Scientist: The site on this target, a DUF4258 domain-containing protein from Bacillota, mixes acidic and basic side chains with aromatic and aliphatic ones. A binder has to cover the greasy parts without burying charges unpartnered. How does a nanobody manage that?

The target sequence is: MDTIKIEDIQALCNARKIIWSSHCAQRLIKRNIPKADVKNALLNGEIIEQYPTDYPYPSCLVLGLTLKQLYLHVVGAIGNEALFMITAYYPNRDKWMPDFKTRKEQKQ

The starting nanobody is: EVQLVESGGGLVKPGGSLRLSCAASGFTFSDFNMAWFRQAPGKEREFVSAITVGGSTNYADSVKGRFTISRDNAKNSLYLQMNSLRAEDTAVYYCAARWRFSTVFKHDEFLDYWGQGTLVTVSS

Colleague: Every structure and outcome we discuss is a computed prediction, and none has been measured. Numbering runs sequentially along each chain, without an antibody scheme. Each mutant is compared with the parent, meaning the best design so far.

Scientist: Does Asp112→Phe, in the binder's CDR3 loop, give better affinity than the parent has?

Colleague: No, predicted affinity is far poorer. Asp112 hydrogen-bonds to target His23 and forms a salt bridge with target Arg27, both in a helical region. Phenylalanine can make neither bond, which probably explains why the mutant has no reliable pose.

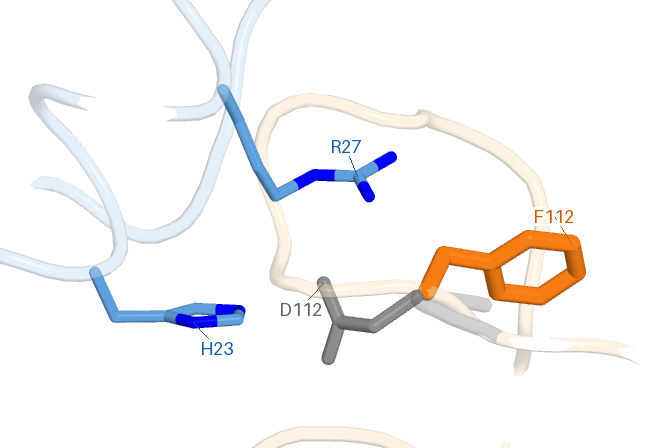
Asp112→Phe laid onto the parent's pose, with the old side chain gray, the new one orange, and target His23 and Arg27 blue. Only one of the repeated predictions is pictured each time, with dashes for its possible hydrogen bonds; the text goes by what most predictions agree on, which may be fewer bonds.

Scientist: Is Ser102→Pro, in the same loop, bad news for binding?

Colleague: Yes, predicted binding suffers badly. Ser102 hydrogen-bonds to Asp54 in a target loop. Proline has no hydrogen-bond donor and also restricts the backbone. Either could matter, but the mutant's placement is too uncertain to tell.

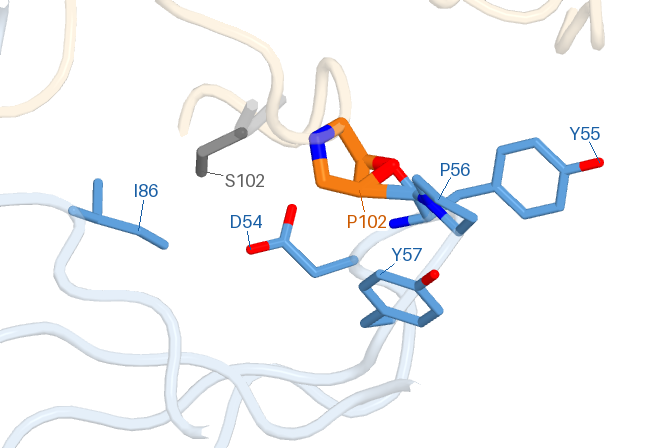
Ser102→Pro beside target Asp54, Tyr55, Pro56, Tyr57 and Ile86.

Scientist: Is the binder's Glu109→Asp harmful or helpful?

Colleague: Harmful, according to the prediction. Glu109 rests against target Tyr89 and has a backbone hydrogen bond with target Arg31. Aspartate keeps the charge but is one carbon shorter, so reach may matter, though there is no dependable pose to confirm it.

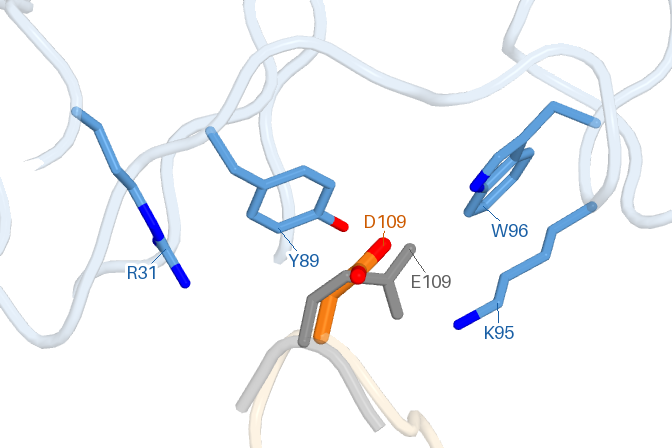
Glu109→Asp with target Arg31, Tyr89, Lys95 and Trp96.

Scientist: Does Tyr113→Lys, at the end of CDR3, cost us anything?

Colleague: Yes, some predicted binding is lost. Tyr113 lies against target His23, while the mutant cannot be placed with confidence. A flexible, charged chain is probably a poor substitute for a flat ring against that histidine.

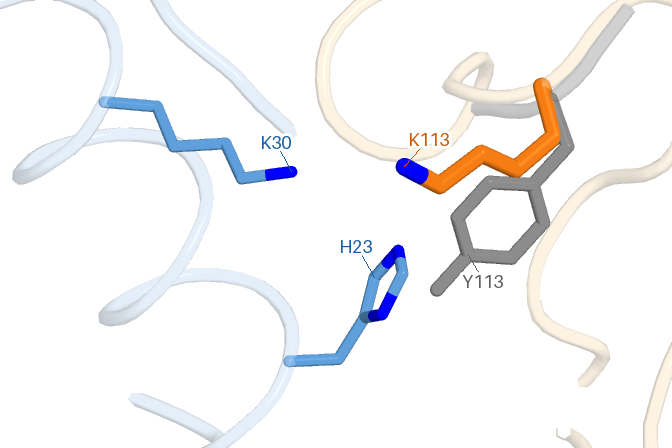
Tyr113→Lys laid onto the parent's pose, near target His23 and Lys30.

Scientist: Does Val104→Lys give the binder better affinity?

Colleague: No, its computed affinity is much poorer. Val104 fits against target Tyr51 and Asp54. Lysine might seem a natural partner for that aspartate, yet no convincing complex emerges. The spot may need a compact, nonpolar side chain.

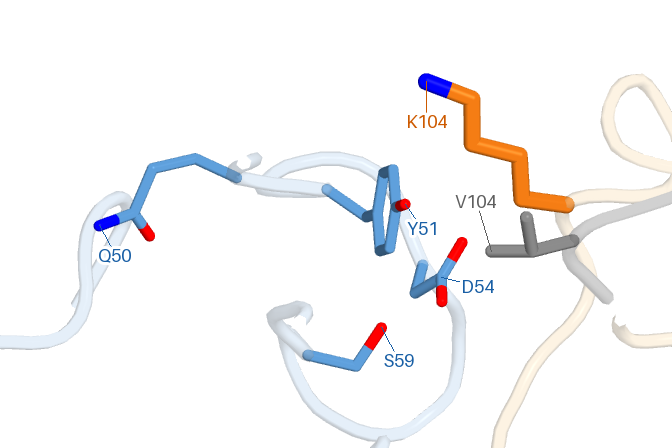
Val104→Lys among target Gln50, Tyr51, Asp54 and Ser59.

Scientist: Frankly, is the binder's Leu111→Gly bad news?

Colleague: Yes, modelled binding suffers greatly, and the pose becomes uncertain. Leu111 meets target Arg27 through a backbone hydrogen bond, which glycine could also make, so the contacts don't explain this. Perhaps glycine leaves the loop too floppy.

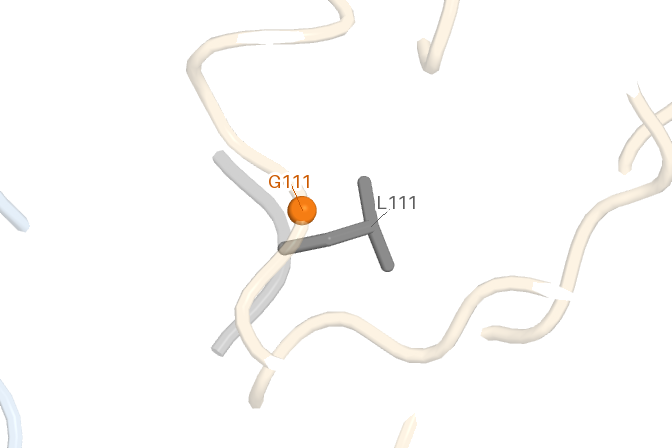
Leu111→Gly, with no target residue near enough to draw.

Scientist: Is Thr103→Tyr harmful or helpful to the binder?

Colleague: Harmful, the prediction suggests. Thr103 holds target Asp54 through both backbone and side-chain hydrogen bonding. Tyrosine carries its hydroxyl much farther out, probably beyond that partner, although its actual position is unresolved. The starting design remains the parent.

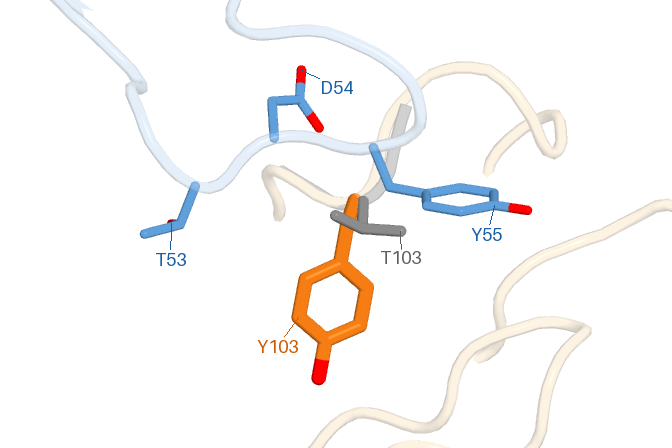
Thr103→Tyr beside target Thr53, Asp54 and Tyr55.

Scientist: Does Trp99→Tyr, early in CDR3, cost us any binding?

Colleague: No, it gains predicted binding, and this mutant becomes the parent. Trp99 touches target Ser21 and His23, whereas Tyr99 keeps only His23. Binder Phe101 now meets Ser21 and leaves target Pro56, Tyr57 and Phe84. The smaller ring may let the loop settle more comfortably, even with some contacts given up.

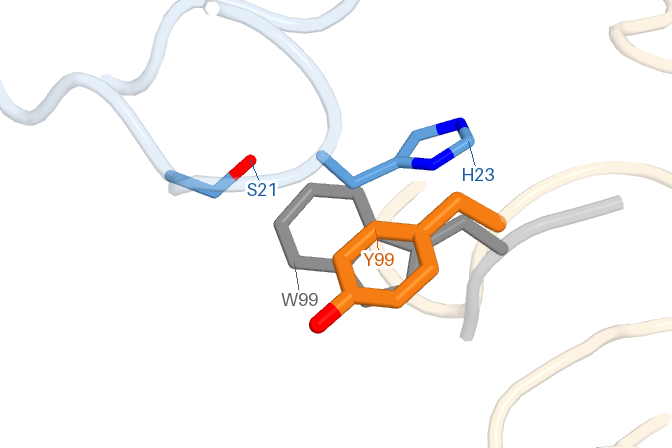
Trp99→Tyr with target Ser21 and His23.

Scientist: Does His107→Tyr, midway along CDR3, give better affinity than this parent has?

Colleague: Yes, predicted affinity is better, and Tyr107 is carried forward. His107 touches target Tyr51 and Arg103 and hydrogen-bonds to the arginine. Tyr107 lies against target Glu49, Trp96 and Arg103, hydrogen-bonding to Glu49 instead. Salt bridges also appear from binder Glu44 to target Arg103 and from binder Lys106 to target Glu49. The larger ring plausibly fills this patch better, though those bridges may contribute.

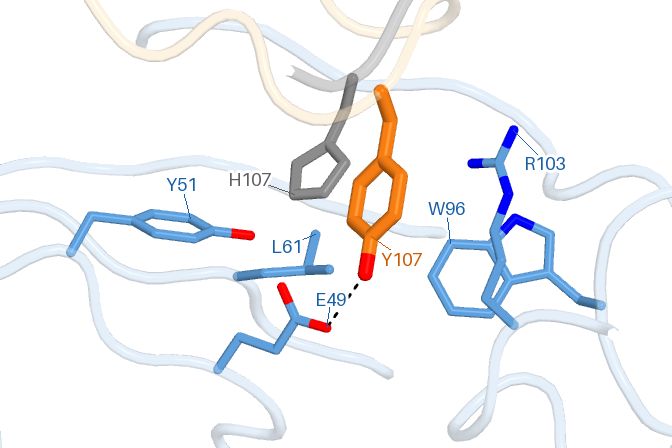
His107→Tyr among target Glu49, Tyr51, Leu61, Trp96 and Arg103.

Scientist: Is the binder's Asp112→Glu bad news?

Colleague: Yes, computed binding suffers severely. In this parent, Asp112 hydrogen-bonds to target His23 and holds target Arg27 by a salt bridge and a backbone hydrogen bond. Glutamate preserves the charge but yields no trustworthy pose, suggesting that an extra carbon upsets the geometry.

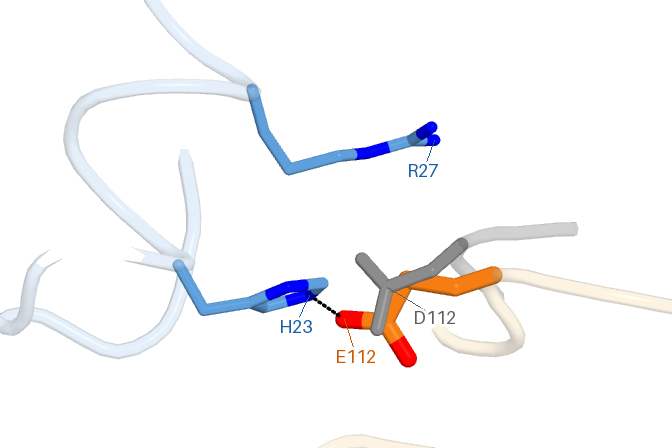
Asp112→Glu with target His23 and Arg27.

Scientist: Is Tyr99→Trp, restoring the binder's starting residue, harmful or helpful?

Colleague: Very harmful, by the prediction, so Tyr99 stays. Tryptophan keeps target His23 and takes target Ser21 back from binder Phe101, which returns to target Pro56. Binder Ser102 also picks up target Ile86. With either histidine or tyrosine at 107, then, the smaller ring at 99 comes out ahead, perhaps because it leaves room for Phe101.

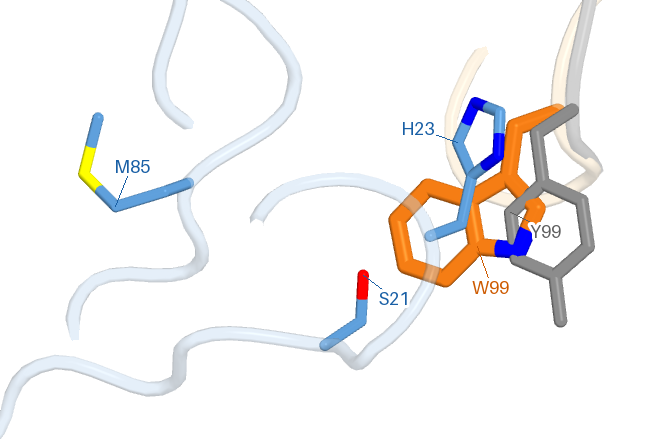
Tyr99→Trp near target Ser21, His23 and Met85.

Scientist: Does Tyr107→Ile cost the binder anything?

Colleague: Yes, a great deal of predicted binding is lost. Tyr107 spans target Glu49, Trp96 and Arg103, while the mutant finds no clear placement. Short, branched isoleucine probably cannot replace the ring's broad face, and its side chain cannot hydrogen-bond.

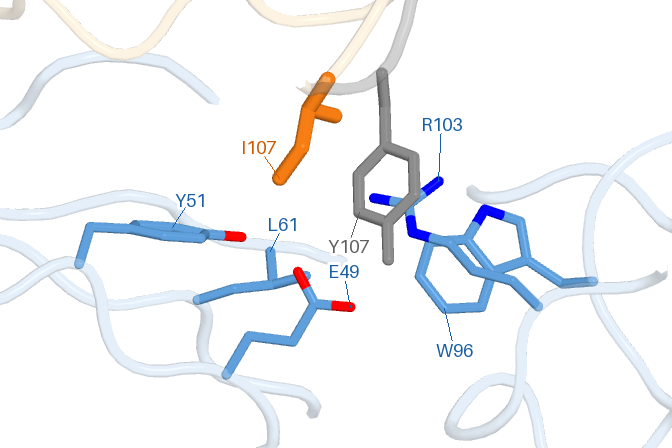
Tyr107→Ile among target Glu49, Tyr51, Leu61, Trp96 and Arg103.

Scientist: Does Phe105→Leu, also in CDR3, give better affinity?

Colleague: Yes, modelled affinity is better, and Leu105 joins the parent. Neither residue touches the target consistently, so direct contacts don't explain it. Elsewhere, binder Arg98 gains a hydrogen bond to target Thr87, and binder Ser102 and Glu109 meet target Ile86 and Lys95, respectively. The salt bridges from binder Glu44 and Lys106 disappear, as does Tyr107's hydrogen bond to target Glu49. The replacement may act through the loop's shape.

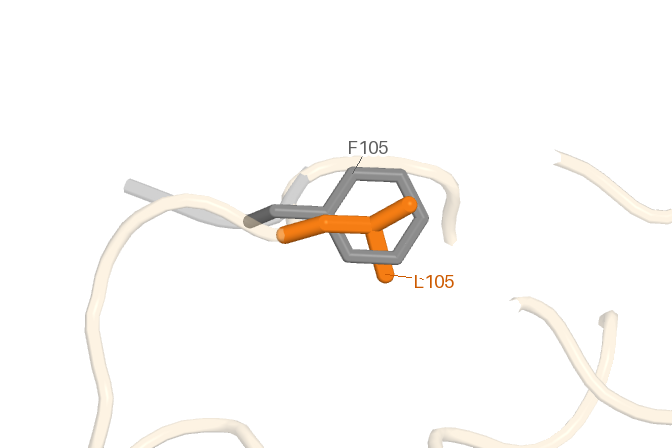
Phe105→Leu, with no target residue close enough to show.

Scientist: Is the binder's Ser102→Met bad news?

Colleague: Yes, binding is expected to suffer. Ser102 hydrogen-bonds to target Asp54 and touches Ile86. Methionine keeps Ile86 and reaches target Tyr51 and Val75, but gives up the hydrogen bond. Binder Arg98 loses target Thr87, binder Phe110 loses target Leu61, and binder Phe101 moves from target Ser21 to Pro56. The added greasy contact apparently doesn't repay those changes.

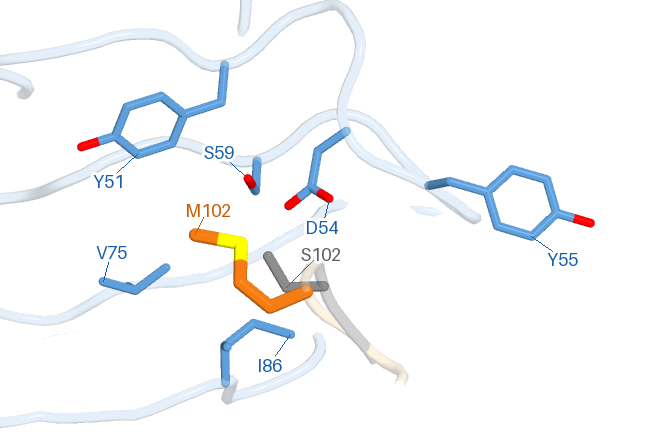
Ser102→Met with target residues including Tyr51, Asp54, Val75 and Ile86.

Scientist: Is Ser102→Trp harmful or helpful?

Colleague: Strongly harmful, as computed. Tryptophan lies against target Tyr55, Pro56, Ala77, Phe84 and Ile86, and its backbone hydrogen-bonds to that of Tyr55. But serine's bond to target Asp54 is gone, binder Arg98 again loses Thr87, and binder Phe101 again trades Ser21 for Pro56. Binder Glu109 leaves target Lys95, while binder Glu44 meets target Asp94. Taken with proline and methionine, this suggests that position 102 needs a small hydrogen-bond donor.

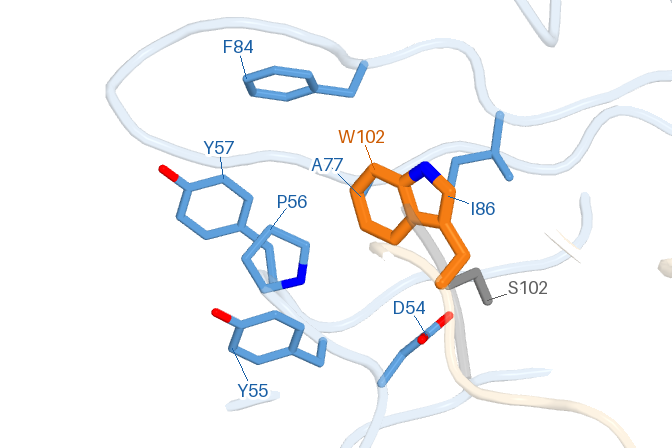
Ser102→Trp with target residues including Asp54, Tyr55, Pro56, Phe84 and Ile86.

Scientist: Does the binder's Asp112→Met cost us anything?

Colleague: Yes, predicted binding falls steeply, and no pose is convincing. Methionine is flexible but uncharged, so it presumably cannot replace aspartate's salt bridge to target Arg27 or its hydrogen bond to target His23.

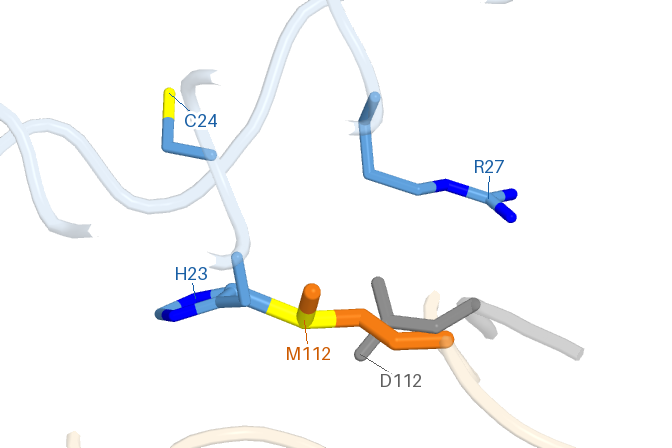
Asp112→Met beside target His23, Cys24 and Arg27.

Scientist: Does Asp112→Tyr give better affinity than the parent has?

Colleague: No, predicted affinity is far poorer, with the placement again in doubt. Tyrosine can hydrogen-bond, but it is bulky and neutral. As with phenylalanine, glutamate and methionine, the likely lesson is that target His23 and Arg27 favor a partner both short and acidic.

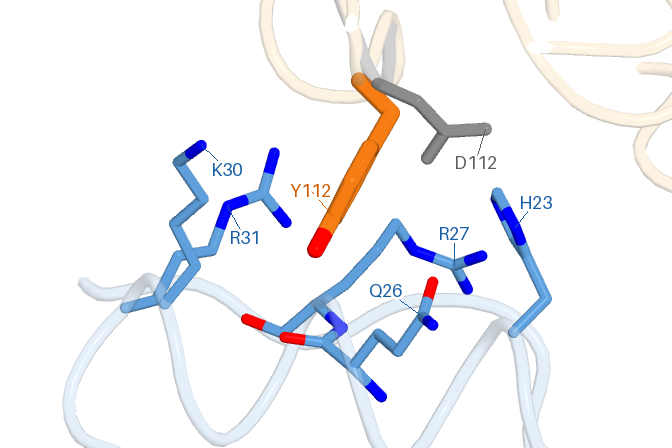
Asp112→Tyr laid onto the parent's pose, near target His23, Gln26, Arg27, Lys30 and Arg31.

Scientist: Which design ranks best overall?

Colleague: The one carrying Trp99→Tyr, Phe105→Leu and His107→Tyr. It ranks far above the start, and its interface is predicted with confidence.

Its sequence is: EVQLVESGGGLVKPGGSLRLSCAASGFTFSDFNMAWFRQAPGKEREFVSAITVGGSTNYADSVKGRFTISRDNAKNSLYLQMNSLRAEDTAVYYCAARYRFSTVLKYDEFLDYWGQGTLVTVSS

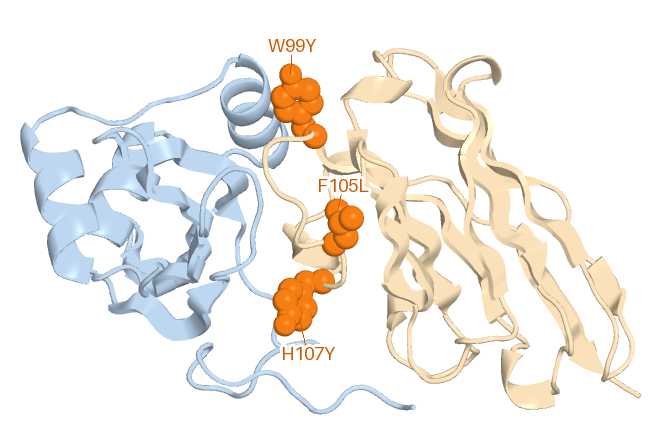
The whole final complex, with the target pale blue, the binder pale orange, and the replaced side chains Tyr99, Leu105 and Tyr107 as orange spheres.

Scientist: So what does this target want from a binder?

Colleague: The predictions favor an interface carried mostly by CDR3, with closely fitted polar anchors. Those are a short acid at 112 for target His23 and Arg27, small hydroxyl-bearing residues at 102 and 103 for target Asp54, and glutamate at 109, which in the best design reaches target Tyr89, Lys95 and Trp96.

Around them, the predictions favor tyrosines at 99 and 113 against target His23, tyrosine at 107 against target Tyr51 and Arg103, and compact valine at 104. Leucine is preferred to phenylalanine at 105 and to glycine at 111, possibly for loop shape. Binder Phe110 covers target Tyr51, Leu61, Val75 and Tyr89, and binder Phe32, Arg98 and Asp108 engage target His23, Thr87 and Lys95, respectively, though no mutant tests these positions.

The predictions argue against lysine at 104 or 113, tryptophan at 99, proline at 102 and isoleucine at 107. They also disfavor changing the length of the acids at 109 and 112, or trading a small polar anchor for a bulky side chain, even one that touches more of the target.